# Reading a binding site: a nanobody against a bacterial N-acetyltransferase

An arginine sits on a strand of the target, its positive charge surrounded by methionines and aromatic rings. A good partner for this surface has to satisfy both the charge and the grease. The target is an N-acetyltransferase from Bacteroidota, and the sequence shown may be one domain of it. The binder is a nanobody. All structures, contacts and binding outcomes here are computed predictions; none has been measured.

Target sequence: MEIEITNNKQNGQFEYRTDEHLAYLAYRMRKKTMFFMHTKVPDELAGQGIASALASTALNYAKEKKYQIAVMCPFVSGYVEKHPEWHELYDDEYHEHFRKPRRP

Starting binder sequence: QVQLVESGGGSVQAGGSLRLSCAASGVTLSIFLMGWFRQAPGKQREFVAAINWEGGNTYYADSVKGRFTITRDNAKNTMYLQMDSLKPEDTAVYYCNALLDGYGHELYDYWGQGTQVTVSS

The two are predicted to dock like this:
């Protein structure tokens, strides 16, 4: 199945949109660093690889634009742990500190 | 205009504690993230801790994990850094940082002037 992801710059999010549902990966820009905030995939779209497609599309976009990344999103954090080549994009100031959420 | 005012710095013996505060005023945009950075003499500024303002998620540098706790009071636009089990290597000027969510979802940086923390053996 081809999963088409679009970059909605007006809302600061990568999206997968159907007639009835929206999955997204929200981001914010700080200079040349893309902050990945959170991923939302509705239950109706679960299990289709959409969250991974959002993450890979966003990371490739950041690489193509020569952006650094700051990963605050738990899903994307798990994704880059499995694909450590993305660690070279980490922001100079915020790198490593966002790799995994702190447990209470 | 946005102002960040740090307080709570000072001198303490190793093993002691300090509590830093940073109050934000003049804020007309939503606060996205607030954080603490520090700079020791002759070193580059380094990240210490941050808190996502609305959700309250916290993030820490490895060197301070388990010793420092960042919190916030949204009603007062103030964040805090509780620093326990302080070590001489924690000696630095501590800077408050705020990222505000601006037009086009661009984050705007603001910085405090810094507060000195000195930990003696």

Residues are numbered sequentially along each chain shown, not by an antibody scheme. The arginine is the target's Arg28. In the starting model, the binder's Asp101, in CDR3, forms a salt bridge with it, while Phe32, in CDR1, lies against Arg28, Met37 and Met72. Binder Leu107 covers the neighbouring strand, and binder Tyr59, in CDR2, reaches Met72 and Phe98. Each trial below changes the parent, meaning the best design so far. Try to guess each outcome before reading the result.

## Trial 1: p.Phe32Tyr and p.Asp101Leu

What happens when the CDR1 ring gains a hydroxyl and the CDR3 acid facing Arg28 becomes a greasy side chain?

Result: The pair is predicted to be harmless, neither helping nor hurting, and the parent stays. Tyr32 keeps Met37 but loses Arg28 and Met72. Leu101 still touches Arg28, without the salt bridge. Elsewhere, binder His105 gains a hydrogen bond to the backbone of Lys9 and contacts with Tyr27 and Met29, which perhaps offsets the losses.

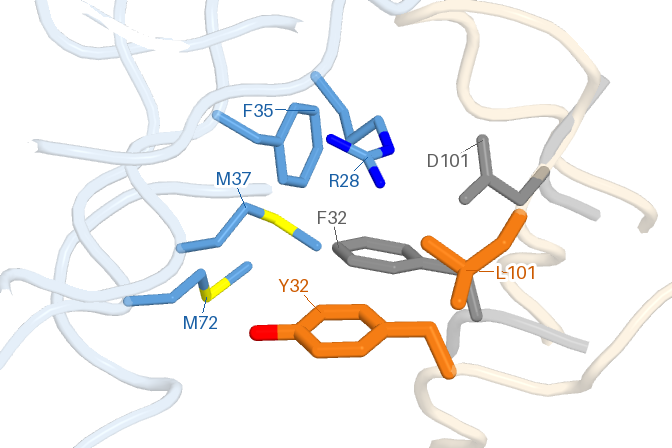
Close-up of p.Phe32Tyr and p.Asp101Leu with target residues Arg28, Phe35, Met37 and Met72; old side chains are gray, new ones orange and target residues blue. The close-ups each come from a single predicted structure, whose polar contacts are dashed; the discussion ignores those that don't recur across predictions.

## Trial 2: p.Leu33Gln and p.Asp101Trp

Can CDR1 carry a polar side chain at position 33 while CDR3 carries a large ring at position 101?

Result: This double substitution is much less likely to bind, by the model, so the parent stays. Leu33 lightly touches Phe35, Met72, Tyr94 and Phe98, and Asp101 bridges to Arg28. The model finds no reliable placement for the variant, so there are no new contacts to read. A polar glutamine among mostly greasy neighbours is one possible cause, but the two changes are not separated.

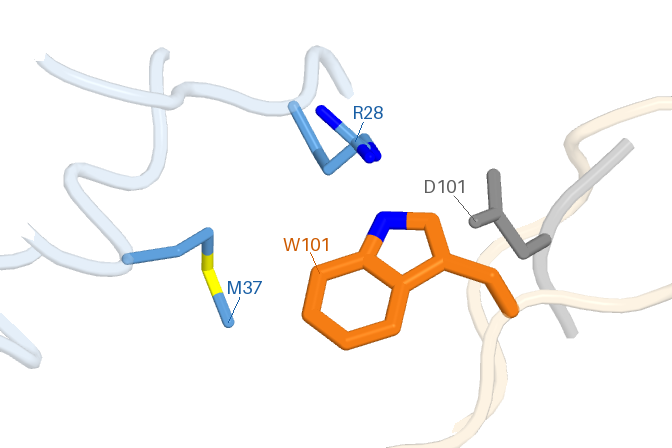
Close-up of p.Asp101Trp with target residues Arg28 and Met37.

## Trial 3: p.Tyr59Val and p.Leu107Ile

Does the site tolerate a smaller CDR2 side chain together with a branched relative of leucine in CDR3?

Result: The pair is expected to hurt badly, and the parent is kept. Tyr59 rests on Met72 and Phe98; Leu107 covers Arg28, Met29, Arg30 and Phe35 and pairs with Met29 backbone to backbone. The variant's pose is too uncertain to show what replaces these contacts. Valine's lack of an aromatic ring may matter, though the isoleucine could equally be responsible.

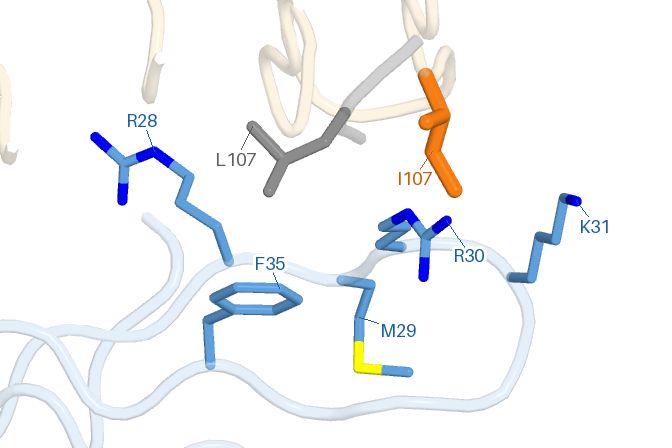
Close-up of p.Leu107Ile, laid onto the earlier design's pose, with target residues Arg28, Met29, Arg30, Lys31 and Phe35.

## Trial 4: p.Asn52Ser and p.Tyr108Asp

How much depends on a CDR2 asparagine beside Met72, and on a CDR3 tyrosine with no lasting contact to the target?

Result: Little, it seems: by the model, the variant is about as likely to bind as the parent, which stays. Ser52 only grazes Met72, where Asn52 packed against it. Position 108 has no stable target contact before or after. Binder Leu99 picks up Tyr94. The small share of the interface involved probably explains the level outcome.

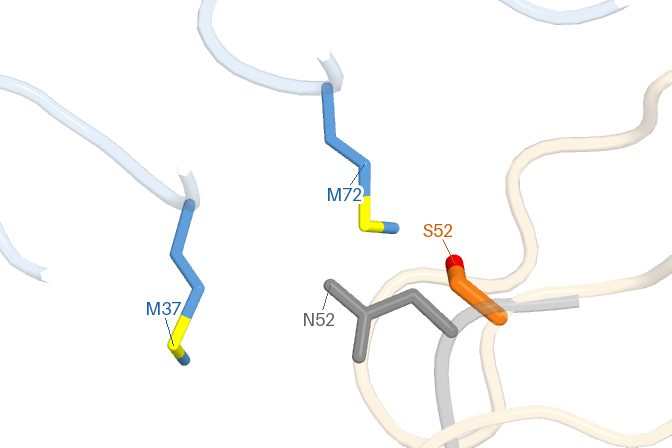
Close-up of p.Asn52Ser with target residues Met37 and Met72.

## Trial 5: p.Tyr59Arg

What if the CDR2 ring on Met72 and Phe98 is replaced, alone, by a long charged side chain?

Result: The substitution is predicted to be harmful, and the parent remains. Arg59 turns to His95, making a hydrogen bond and packing there, but gives up Met72 and Phe98. Binder Leu99 gains Tyr94, while binder Phe47 loses His97. A likely reason is that a charged side chain is a poorer match than an aromatic one for the greasy pair left behind.

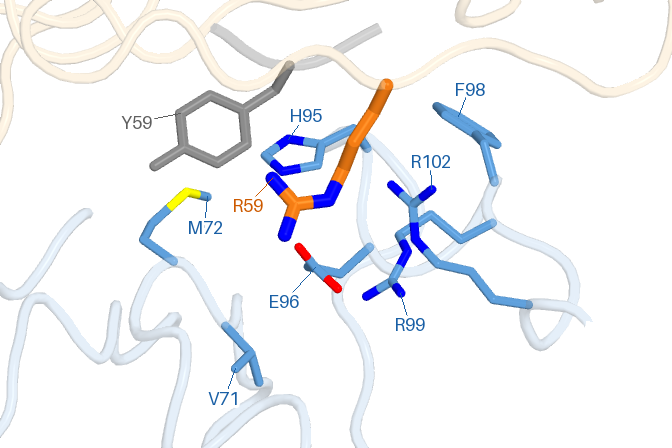
Close-up of p.Tyr59Arg with target residues Val71, Met72, His95, Glu96, Phe98, Arg99 and Arg102.

## Trial 6: p.Thr58Met and p.His105Ala

Does it pay to enlarge a CDR2 side chain that makes no lasting contact while trimming a well-connected CDR3 histidine?

Result: The variant is more likely to bind, by the model, and becomes the new parent. His105 bonds to the backbone of Gln10 and touches Asn11, Gly12 and Arg28. Ala105 loses all of that, touches Tyr27, and keeps the backbone pairing with Met29. Met58 gains no stable contact, and Leu107 loses Phe35. The contacts therefore do not explain the gain, and neither change can claim it.

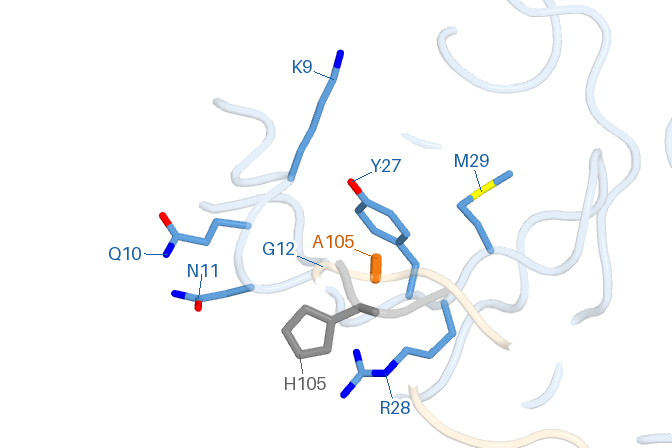
Close-up of p.His105Ala with target residues Lys9, Gln10, Asn11, Gly12, Tyr27, Arg28 and Met29.

## Trial 7: p.Asp109Arg

In the new parent, the CDR3 acid at position 109 bridges to Arg30 and Lys31. What does reversing its charge do?

Result: It is expected to hurt severely here, so the parent does not change. Both salt bridges depend on the negative charge that arginine lacks, and losing them is a plausible cause in this setting. The model settles on no dependable pose, so it cannot show whether Arg109 finds other partners.

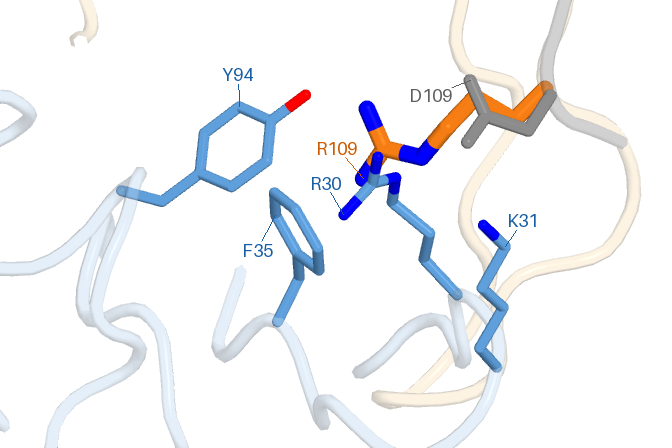
Close-up of p.Asp109Arg, laid onto the earlier design's pose, with target residues Arg30, Lys31, Phe35 and Tyr94.

## Trial 8: p.Phe32Leu and p.Asp109Asn

Can CDR1 give up its ring while CDR3 gives up its charge but keeps a similar size?

Result: The double change is much less likely to bind, by the model; the parent holds. Phe32 covers Phe35, Met37 and Met72, and Asp109 bridges to Arg30 and Lys31. No trustworthy pose emerges for the variant. The neutral asparagine cannot form those salt bridges, which may contribute, but the loss of the ring is not ruled out.

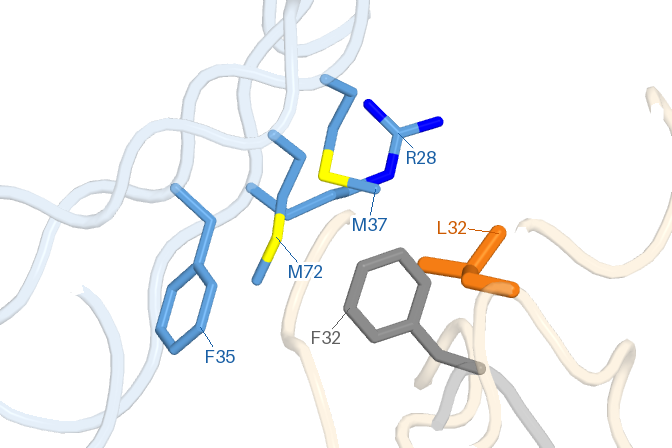
Close-up of p.Phe32Leu with target residues Arg28, Phe35, Met37 and Met72.

## Trial 9: p.Asp101Ser and p.Ala105Gly

What follows from shrinking two CDR3 side chains, one bridging to Arg28 and the other touching Tyr27?

Result: The pair is predicted to be strongly harmful, and the parent stays in place. Ser101 has no stable target contact, so the bridge to Arg28 is gone. Gly105 keeps the backbone pairing with Met29 but loses Tyr27. The whole pose shifts, and Leu107 gains Phe35. Ser101 probably has neither the charge nor the bulk to hold Arg28, though the glycine may share the blame.

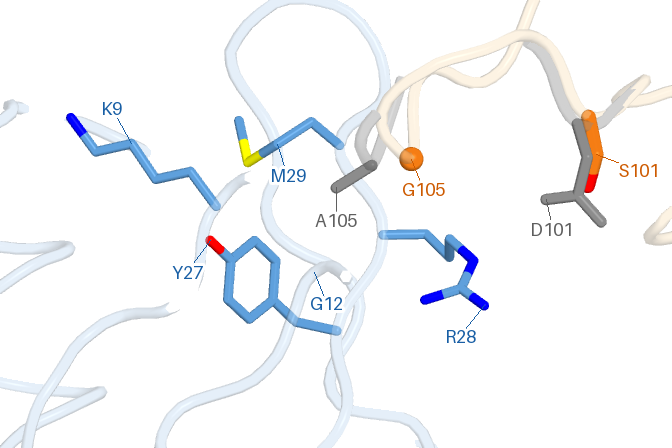
Close-up of p.Ala105Gly and p.Asp101Ser with target residues Lys9, Gly12, Tyr27, Arg28 and Met29.

## Trial 10: p.Leu29Ser and p.Asn57Thr

Neither the CDR1 leucine nor the CDR2 asparagine has a lasting contact with the target. Is anything gained by changing both?

Result: Yes, the variant is expected to help, and it is carried forward as the parent. Thr57 now packs against Pro101, while Ser29 still touches nothing stably. Binder Asp109 gains packing on Arg30 but drops its bridge to Lys31. Threonine's methyl group against the proline is a reasonable explanation, but the serine's share is unknown.

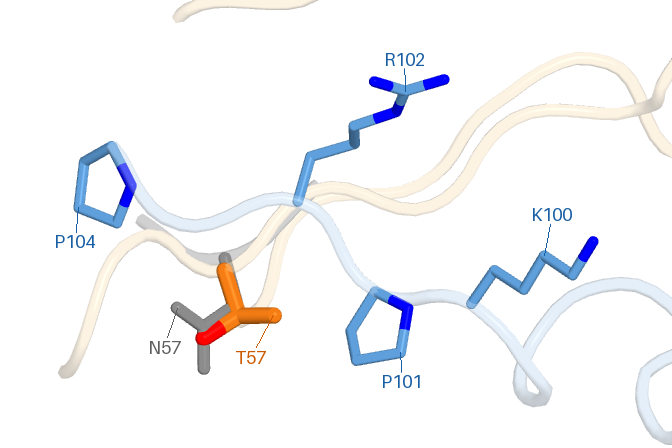
Close-up of p.Asn57Thr with target residues Lys100, Pro101, Arg102 and Pro104.

## Trial 11: p.Phe32Tyr and p.Leu107Met

Tyrosine returns at CDR1 position 32, now alongside a flexible methionine in CDR3. Does the combination hold up?

Result: By the model it is far less likely to bind, and the parent is retained. Tyr32 gains a hydrogen bond to Arg28 and packs there and on Met37, but loses Phe35 and Met72. Met107 keeps the backbone pairing with Met29 and contacts with Arg28 and Arg30; it gains Phe35 but no longer packs on Met29. Binder Tyr59 also leaves Met72. Reduced cover over greasy Met72 may be the cost, without showing which change causes it.

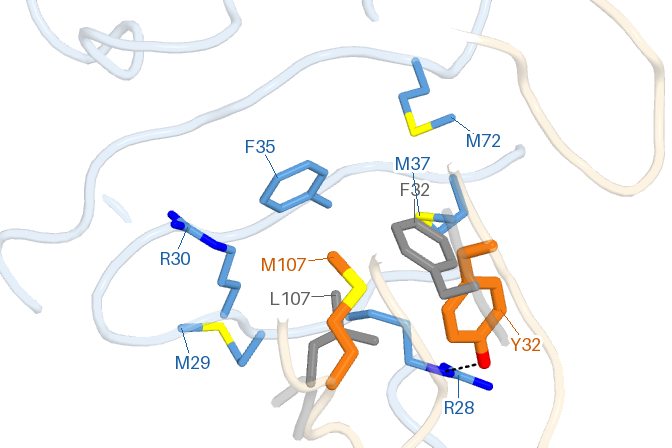
Close-up of p.Leu107Met and p.Phe32Tyr with target residues Arg28, Met29, Arg30, Phe35, Met37 and Met72.

## Trial 12: p.Asn97Asp

Binder Asn97, at the start of CDR3, hydrogen-bonds to Tyr94. Does a near-identical shape with a negative charge serve as well?

Result: No, the substitution is predicted to be harmful, and the parent is unchanged. Asp97 keeps the hydrogen bond to Tyr94. The only other recorded difference is that binder Arg45 comes close to Arg30, setting like charges near each other. That may add a small cost, but the contacts do not fully account for the result.

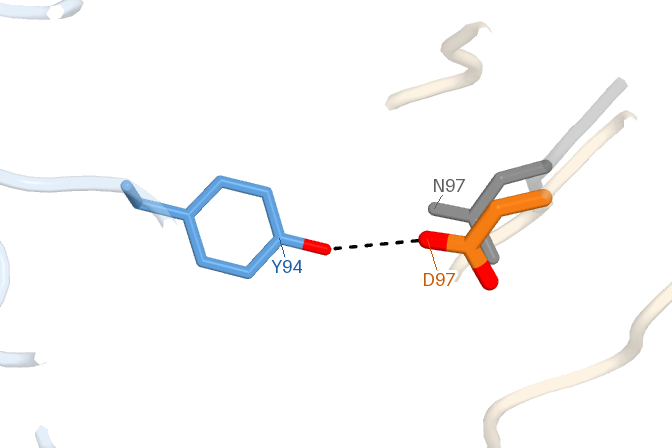
Close-up of p.Asn97Asp with target residue Tyr94.

## Trial 13: p.Thr57Trp and p.Met58Tyr

Do two large aromatic residues in CDR2 grip the target's arginine-rich loop better than threonine and methionine?

Result: They are expected to hurt, so the parent stays. Yet the contacts increase: Trp57 packs on Pro101, Arg102 and Arg103, while Tyr58 keeps the backbone pairing with Arg102, packs on Arg102, Arg103 and Pro104, and bonds to the backbone of Arg103. Binder Tyr60 loses Arg102. Crowding from the added bulk is possible, but more contact here does not mean better predicted binding.

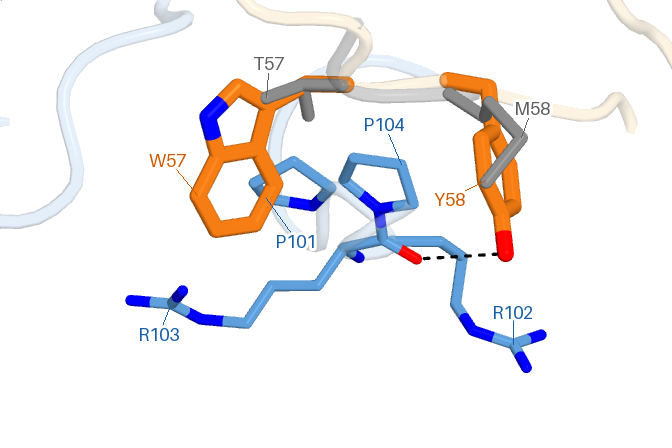
Close-up of p.Met58Tyr and p.Thr57Trp with target residues Pro101, Arg102, Arg103 and Pro104.

## Trial 14: p.Ala105His

What if the CDR3 alanine alone goes back to histidine?

Result: The variant is less likely to bind, by the model, and the parent keeps alanine. His105 regains its bond to the backbone of Gln10 and its contacts with Asn11, Gly12 and Arg28, keeps the backbone pairing with Met29, and loses Tyr27. The contact list looks richer, so it does not explain the drop. As a single change, though, it shows that the model prefers alanine here in this parent.

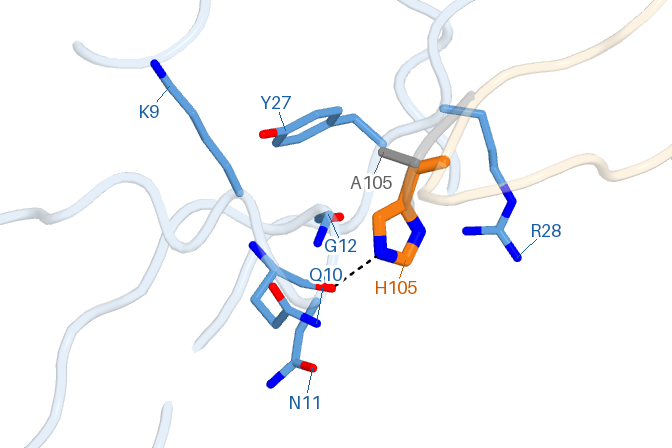
Close-up of p.Ala105His with target residues Lys9, Gln10, Asn11, Gly12, Tyr27 and Arg28.

## Trial 15: p.Phe32Leu and p.Gly56Ala

Can leucine replace the CDR1 ring when the only other change is one methyl group in CDR2?

Result: The pair is predicted to be severely harmful, and the parent stands. Leu32 keeps Met37 but loses Phe35 and Met72, and position 56 loses its faint touch on Arg102 and Pro104. Binder Phe47, Met58 and Leu99 lose Tyr94, Arg102 and Arg30 respectively. Leu33 gains Met72, Tyr59 bonds to the backbone of Met72, and Leu107 gains Phe35. The smaller, ringless Leu32 probably covers too little, although Ala56 is not cleared.

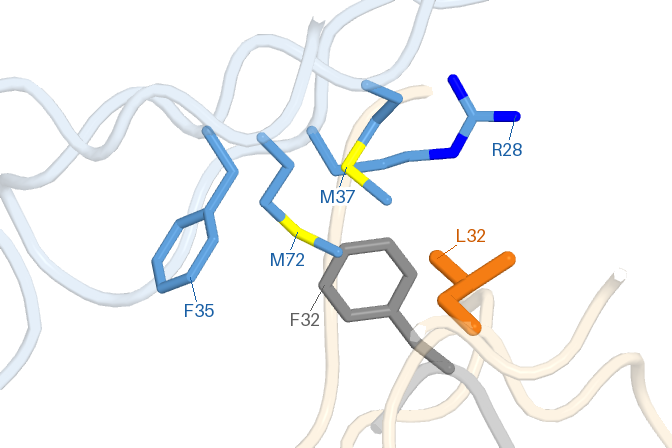
Close-up of p.Phe32Leu with target residues Arg28, Phe35, Met37 and Met72.

## Trial 16: p.Tyr59Met

Tyr59 now packs on Met72, His97, Phe98 and Pro101. Is a long, greasy, ringless side chain an adequate stand-in?

Result: It is expected to hurt badly, and the parent is kept. Met59 holds Met72 and Phe98 but loses His97 and Pro101. Nearby, Phe32 loses Met72, Met58 loses its backbone pairing with Arg102, and Tyr60 loses Arg102. The missing aromatic ring is the likely reason, since greasiness alone does not preserve the contacts.

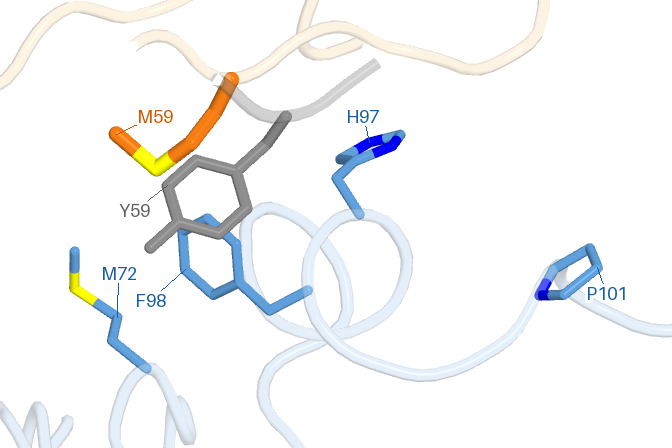
Close-up of p.Tyr59Met with target residues Met72, His97, Phe98 and Pro101.

## Trial 17: p.Thr57Ser

How much is one methyl group worth beside Pro101?

Result: Enough to notice: the substitution is predicted to be harmful, and the parent retains threonine. Ser57 has no stable contact with the target, and Met58 stops packing on Arg102. Phe32 gains Arg28 and Asn52 gains Met72, without rescuing the prediction. The missing methyl probably accounts for the lost proline contact.

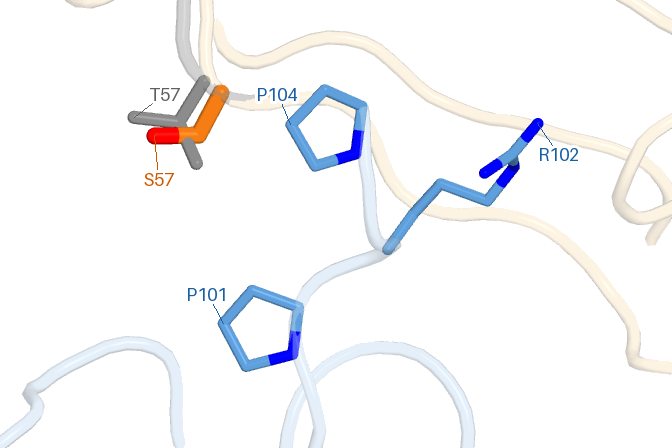
Close-up of p.Thr57Ser with target residues Pro101, Arg102 and Pro104.

## Trial 18: p.Gly55Thr and p.Asp101Glu

Does a longer acid still reach Arg28 when CDR2 also swaps a glycine for threonine?

Result: It does, and the variant is more likely to bind, by the model, so it becomes the parent. Glu101 keeps the salt bridge with Arg28, and position 55 only brushes Pro104 before and after. Phe32 gains Arg28. These small differences hardly explain the improvement, and the two changes are not separated.

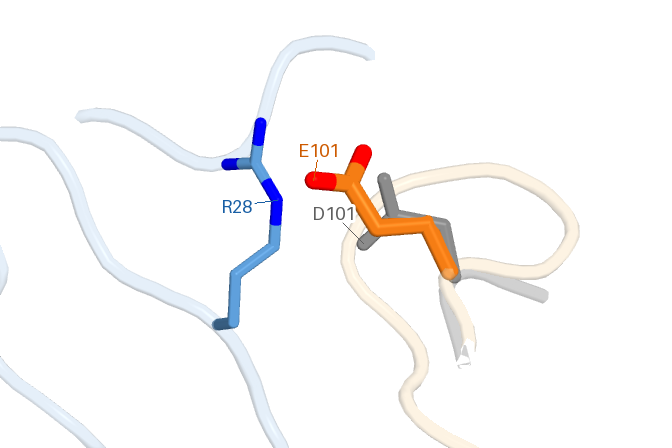
Close-up of p.Asp101Glu with target residue Arg28.

## Trial 19: p.Asp109Arg

The charge reversal from trial 7 returns in the current parent, where Asp109 packs on and bridges to Arg30. Is the answer the same?

Result: This time it is predicted to be helpful, and the variant becomes the parent. Arg109 still packs on Arg30 despite the like charges, and it gains a salt bridge with Glu93 and a hydrogen bond to Tyr94. Asn52 gains Met72 and Leu107 gains Phe35, while Leu99 loses Arg30. The new acidic partner plausibly pays for the reversal. Why the earlier parent fails with the same change is not clear from the contacts.

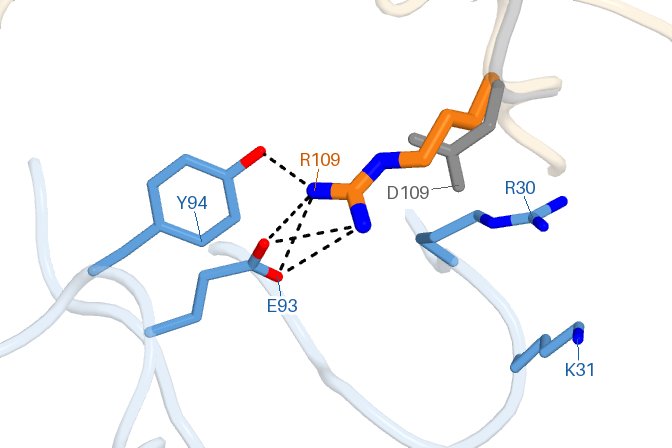
Close-up of p.Asp109Arg with target residues Arg30, Lys31, Glu93 and Tyr94.

## The best design

The variant from trial 19 is the best overall, and the model ranks it far above the starting design. It carries p.Leu29Ser, p.Gly55Thr, p.Asn57Thr, p.Thr58Met, p.Asp101Glu, p.His105Ala and p.Asp109Arg.

Final binder sequence: QVQLVESGGGSVQAGGSLRLSCAASGVTSSIFLMGWFRQAPGKQREFVAAINWETGTMYYADSVKGRFTITRDNAKNTMYLQMDSLKPEDTAVYYCNALLEGYGAELYRYWGQGTQVTVSS

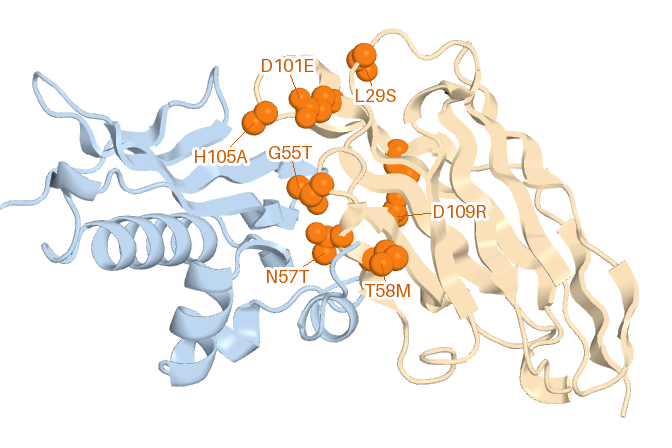
The whole final complex, with the target pale blue, the binder pale orange and the side chains that differ from the start shown as orange spheres.

## What this target wants from a binder

The predictions favor aromatic cover over the greasy part of the site. Tyrosine at binder position 59 has the clearest support, since arginine and methionine each do worse alone. Phenylalanine at 32 looks best: leucine fares badly in two pairs, while tyrosine is level in one pair and poor in another. Leucine at 107 is also favored, though isoleucine and methionine were tried only in pairs.

Facing Arg28, an acid at 101 is a sensible choice, and glutamate appears in the best design. The evidence is mixed, because leucine is harmless in one pair. At 109, arginine suits the final design, where it reaches Glu93 and Tyr94, but the same residue fails in an earlier parent, so that choice depends on context.

Small details count too. The model prefers alanine to histidine at 105, threonine to serine at 57, and asparagine to aspartate at 97, each shown by a single change.

The predictions advise against removing the ring at 59, and they give reason for caution about polar glutamine at 33 and bulky aromatics at 57 and 58, which were tested only in pairs. They also warn against judging a design by its number of contacts: histidine at 105 and the large CDR2 rings add contacts, yet are predicted to bind less well.